Student: How can a small helical binder grip a surface where nonpolar side chains lie among polar groups and exposed backbone? The target is a c-type cytochrome from Azohydromonas.

Its sequence is: MNVRVSLVAAVAATIAALGTPVHAAAQEVKTDLYTVVDGNKVDPKTLAGFRAWRQANCAACHGANQEGLAGPSLIERMKVLTREQFNQVVLEGRIERGMPPHKQAPVVVENLDAIYAYLKGRSDGAIKTARVTAIE

The starting minibinder, our first template, is: MTELERRFFDWLDEALKDKDITISQLYDKFLKWAKENGAEGLEQYNLTMTLFMVYPLWKAAQQ

Predicted structure:
């Protein structure tokens, strides 16, 4: 009598443990600017922005994680820049403040919207790492 | 190092003999030099980035 009750209780506990599904759904953040999955997988435009960011060597002044170095933190600056202010600062620079103009860099000019999306995603906290890959 | 890069650094050494030169003045001089030396597009951009990296280090070294 007690052995069968104990076996049923053990099986029930096992079934209850197995009956609590652990499924990690992909974490998606989608805005008009970007789509981020699992903090480091991004839509094609945002990925192009990351590639252009690296090709333009922006990290030399702003740090590899956009945390700031000779230039200010872009994590913080992107919180206060409008898209139009971002465009003007990047293209024309702030010469007196030591920000060069980038309007002579085709990789920057052709990818300006993509770079904005990438950096905004970093500043918003949706993109968790500086390095990103494609959404599968 | 490319020949253009070597000429750039030679030019920069001369330009920085003006101990009071501002980044705006240096950049204006650089744009003239770049035009005279045929530095355009990506080469001009890379030298611009180098200029803006070097100037603050040079300025700090004068302290």

Tutor: It has to cover the nonpolar parts without leaving polar groups cut off from partners. All structures and binding changes here are computed, and none is confirmed by measurement.

Student: True or false: isoleucine in place of the binder's Phe52 would cost some binding.

Tutor: True, a loss is predicted. Phe52, on helix 3, lies against the target's Ile95, Gly98, Met99 and Pro100, whereas the isoleucine candidate cannot be placed reliably. A smaller, branched side chain probably cannot cover that stretch as the ring does.

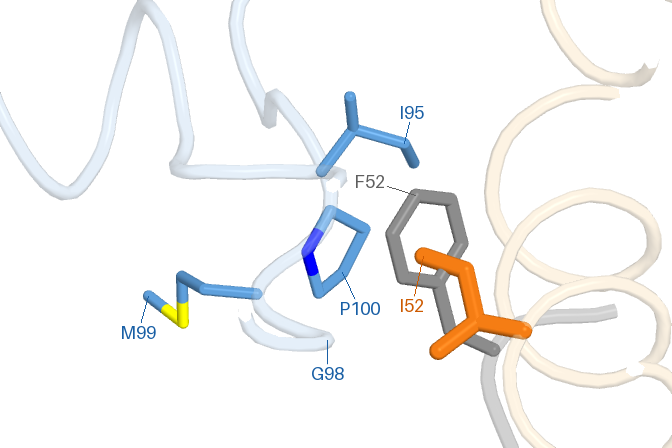
Isoleucine (orange, new) in place of Phe52 (gray, old), with target Ile95, Gly98, Met99 and Pro100 (blue). Here and below, any dashes link polar atoms that lie close in one sampled model; the text goes by what most predictions agree on, which may be fewer bonds.

Student: Is threonine in place of Ser24 predicted to improve on the template?

Tutor: No, they are roughly equal. At this helix 2 position, both small alcohols only graze the target's Ile95 and Glu96, so the extra methyl seems to add little.

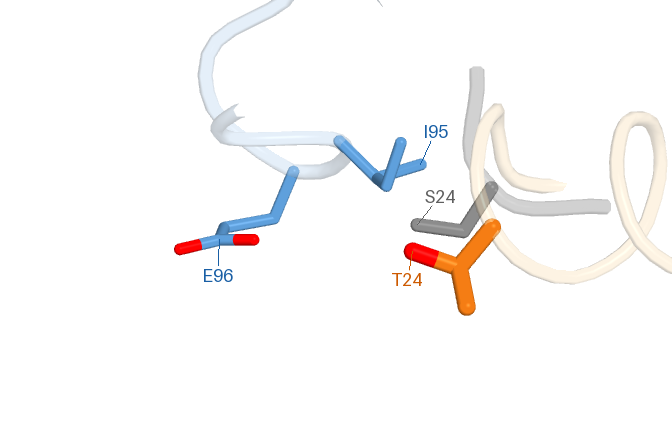
Threonine in place of Ser24, with target Ile95 and Glu96.

Student: Methionine in place of Tyr27 leaves binding about equal. True or false?

Tutor: False; predicted binding is worse. Both reach from helix 2 to the target's Ile95 and Pro101, so the contacts alone don't explain it. Perhaps a rigid ring fits there better than a flexible chain.

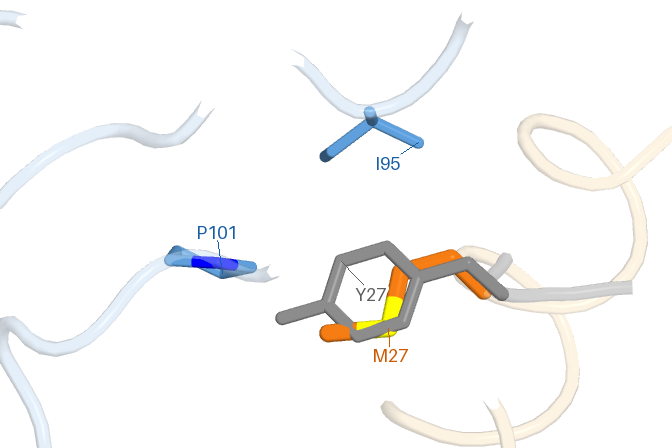
Methionine in place of Tyr27, with target Ile95 and Pro101.

Student: Assume leucine in place of Gln44 and threonine in place of Tyr45. Is binding predicted to drop?

Tutor: Yes, it is. On helix 3, Gln44 touches the target's Gln104, while Tyr45 meets its Ala105 and hydrogen-bonds to its His102 and Ala56 backbone. This candidate has no dependable bound arrangement, and neither edit can be blamed alone.

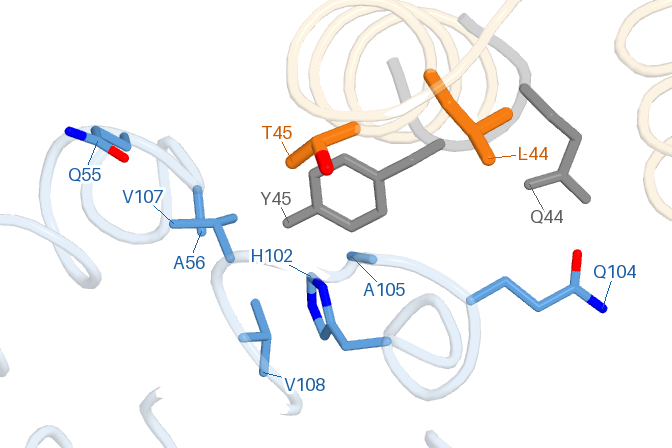
Leucine and threonine in place of Gln44 and Tyr45, with target Ala56, His102, Gln104 and Ala105.

Student: How would you describe the impact of aspartate in place of Tyr45?

Tutor: Positive, by the prediction, and this becomes the template. Aspartate gives up the target's Ala56 but keeps the His102 hydrogen bond and Ala105 contact. A compact carboxylate may partner that histidine better than a bulky phenol.

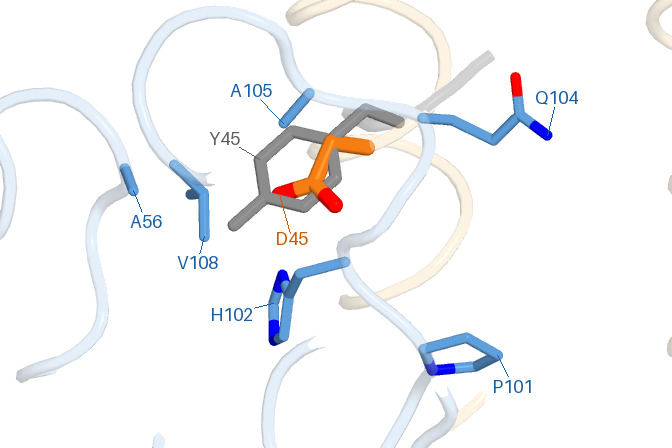
Aspartate in place of Tyr45, with target Ala56, His102 and Ala105.

Student: True or false: isoleucine in place of Asn46 would cost binding.

Tutor: True, and the predicted loss is large. Asn46, on helix 3, only brushes the target's Ala56, and isoleucine makes no lasting contact. So small a change in contacts doesn't explain the loss.

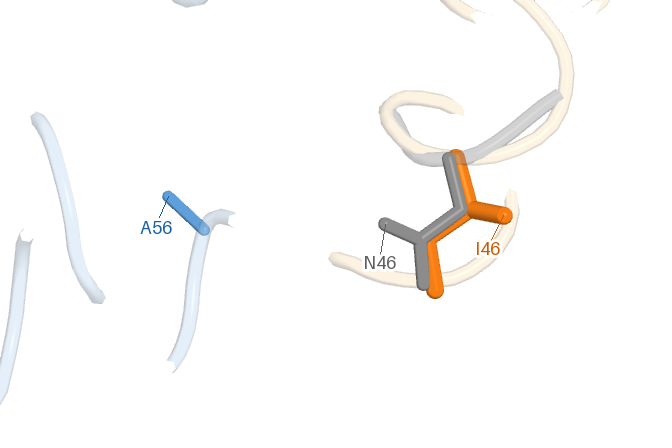
Isoleucine in place of Asn46, with target Ala56.

Student: Would arginine in place of Met49 be an improvement?

Tutor: No, a predicted step backward. Met49, on helix 3, rests against the target's His102; arginine instead hydrogen-bonds to its Ala56 backbone. That bond apparently cannot repay the lost packing.

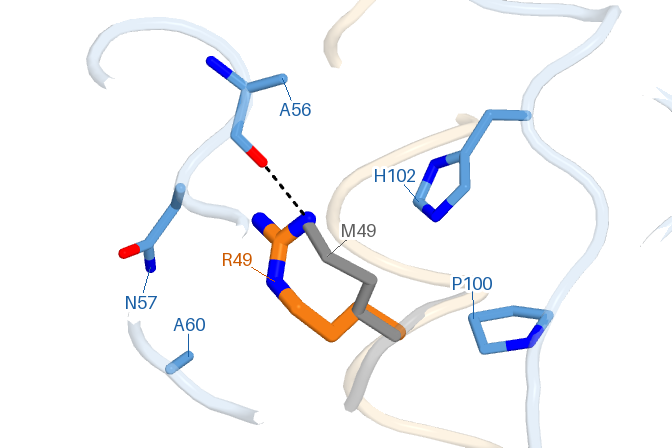
Arginine in place of Met49, with target Ala56 and His102.

Student: With arginine in place of Ser24 and asparagine in place of Leu42, binding stays about equal. True?

Tutor: False; predicted binding is better, and both edits join the template. Ser24, which by now hydrogen-bonds to the target's Glu96, gives way to an arginine that forms a salt bridge there and leans on Ile95. On helix 3, Leu42 only skims the target's Gln55, Ala56, Pro106 and Val107, whereas asparagine sits against Val107 and hydrogen-bonds to its backbone. Either edit, or both, could be responsible.

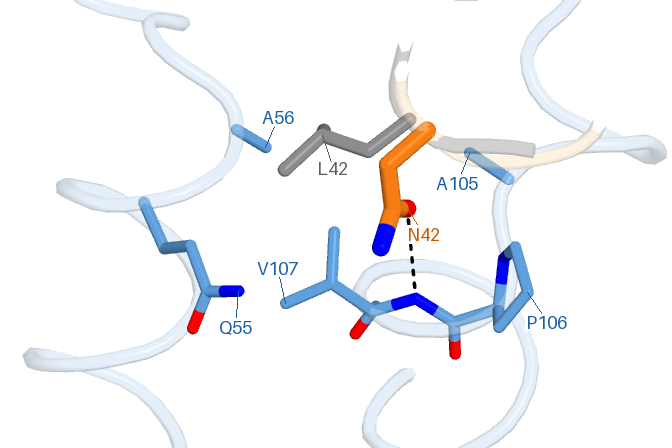
Asparagine in place of Leu42, with target Gln55, Ala56, Pro106 and Val107.

Student: Suppose glutamate in place of Met53. Does binding fall?

Tutor: Yes, it is predicted to. Both residues scarcely reach the target's Ala60 and Cys61 from helix 3, so contacts offer no explanation. A charge may be costly in those nonpolar surroundings.

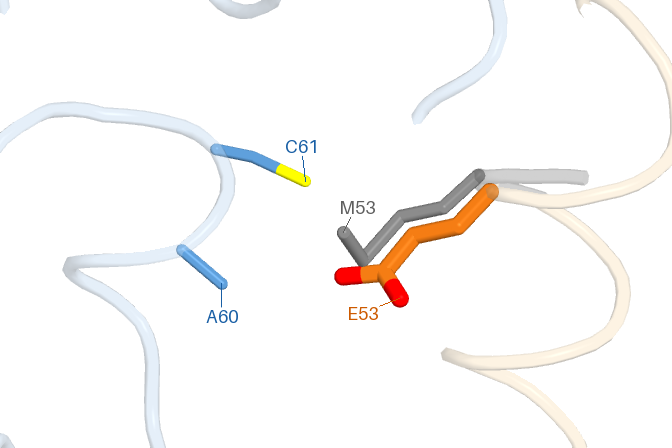
Glutamate in place of Met53, with target Ala60 and Cys61.

Student: What is the impact of aspartate in place of Asn42, with glutamate in place of Asp45?

Tutor: Negligible, as modelled. Position 42 loses the target's Val107 and merely grazes Pro106, and the binder's Met49 leaves the target's His102. The longer Glu45 keeps hold of His102 and Ala105 and adds a hydrogen bond to the target's Gln104. Gains and losses may cancel, and the template stands.

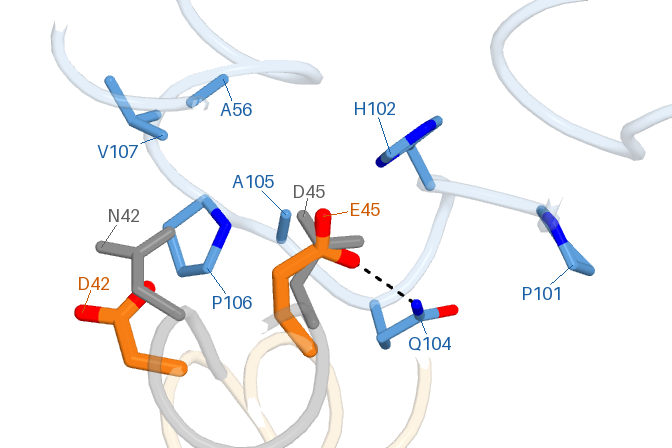
Aspartate and glutamate in place of Asn42 and Asp45, with target His102, Gln104, Pro106 and Val107.

Student: True or false: threonine in place of Arg24, with aspartate in place of Asn42, would cost binding.

Tutor: True, with a large predicted loss. Threonine hardly reaches the target's Ile95 and Glu96, and the salt bridge goes. Aspartate still touches the target's Val107 but lacks the backbone hydrogen bond, perhaps because it has no amide to donate one. Both losses may contribute.

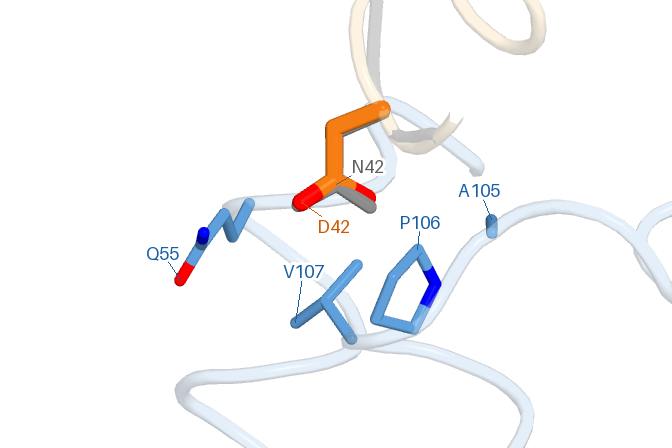
Aspartate in place of Asn42, with target Pro106 and Val107.

Student: Does phenylalanine in place of Leu16, with glutamate in place of Arg24, improve on the template?

Tutor: No, it is predicted to be worse. Position 16, on helix 1, has no stable target contact either way. Glu24 replaces the salt bridge with a negative charge beside the target's Glu96. Repulsion is plausible, though the edits aren't separated.

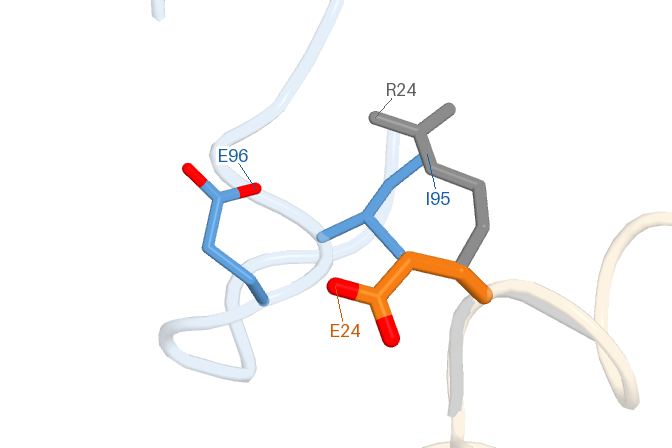
Glutamate in place of Arg24, with target Ile95 and Glu96.

Student: A candidate with threonine in place of Arg24 and glutamate in place of Gln44 matches the template. True or false?

Tutor: False; computed binding is weaker. Position 44 stays against the target's Gln104, which gains a hydrogen bond from the binder's Asp45. But the salt bridge to Glu96 disappears, and binder positions 23 and 24 no longer press on the target's Ile95. Those losses probably outweigh the gain.

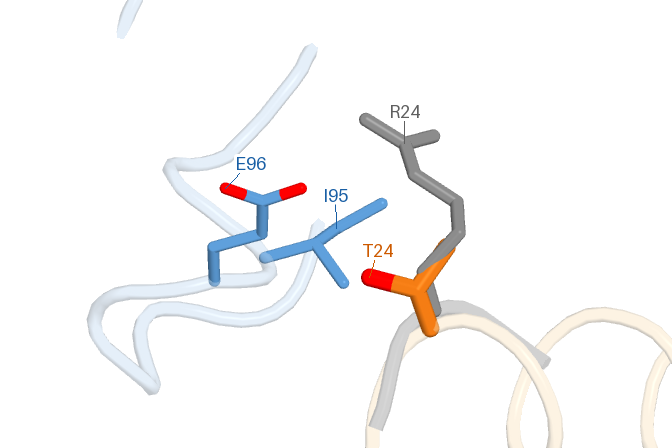
Threonine in place of Arg24, with target Ile95 and Glu96.

Student: Assume isoleucine in place of Thr48. Is binding predicted to drop?

Tutor: No, it's predicted to rise, and this becomes the template. Thr48, on helix 3, brushes the target's Pro100 and Pro101. Isoleucine instead settles against its Gln104, which also gains a hydrogen bond from the binder's Asp45. The larger nonpolar side chain may steady that glutamine.

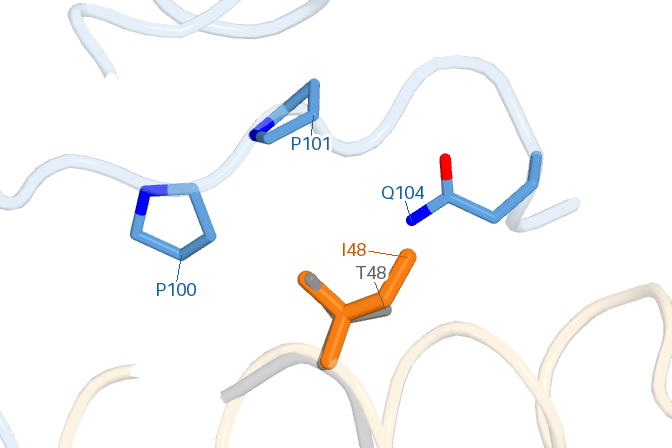
Isoleucine in place of Thr48, with target Pro100, Pro101 and Gln104.

Student: What effect has phenylalanine in place of Trp11, with glutamate in place of Gln44?

Tutor: Little is predicted, so the template stays. Neither ring at position 11, on helix 1, engages the target steadily. Glutamate meets the target's Gln104 as the similarly shaped glutamine does.

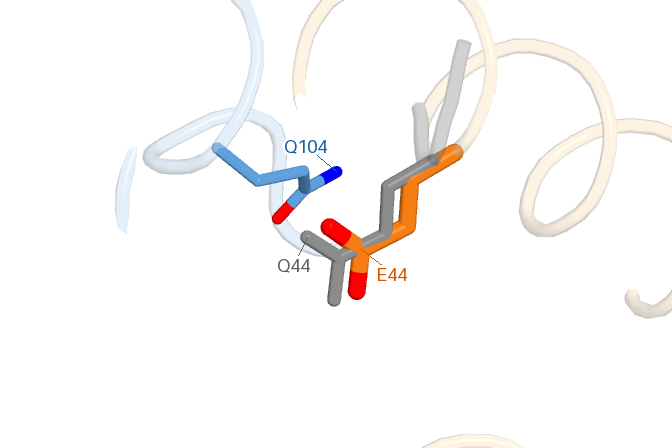
Glutamate in place of Gln44, with target Gln104.

Student: True or false: leucine in place of Ile23 would cost binding.

Tutor: False; predicted binding is retained. Both isomers offer the target's Ile95 a nonpolar contact from helix 2, which seems sufficient. The template keeps isoleucine.

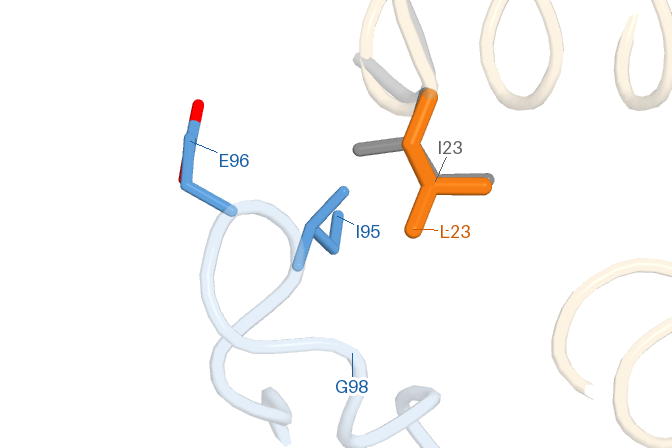
Leucine in place of Ile23, with target Ile95, Glu96 and Gly98.

Student: Which design is best overall?

Tutor: The template carrying Arg24, Asn42, Asp45 and Ile48. It is predicted to bind far better than the start, with a confidently modelled interface.

Its sequence is: MTELERRFFDWLDEALKDKDITIRQLYDKFLKWAKENGAEGNEQDNLIMTLFMVYPLWKAAQQ

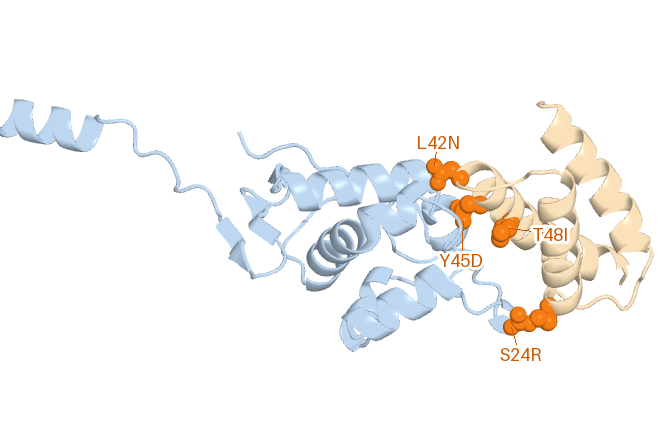
The final complex, with the target pale blue, the binder pale orange and side chains that differ from the start as orange spheres.

Student: So what does this target want from a binder?

Tutor: The predictions favor nonpolar cover for the target's Ile95, Pro100 and Pro101, with aromatic rings at binder positions 27 and 52 and isoleucine or leucine at 23. They also favor Met49 against the target's His102 and Ile48 against its Gln104.

Among polar groups, they favor an acid at 45 for the target's His102 and Gln104, arginine at 24 for its Glu96, and asparagine at 42 for its Val107 backbone, though support for those last two comes only from paired edits. They disfavor an acid facing Glu96, losing that salt bridge, isoleucine at 46 or 52, arginine at 49 and glutamate at 53.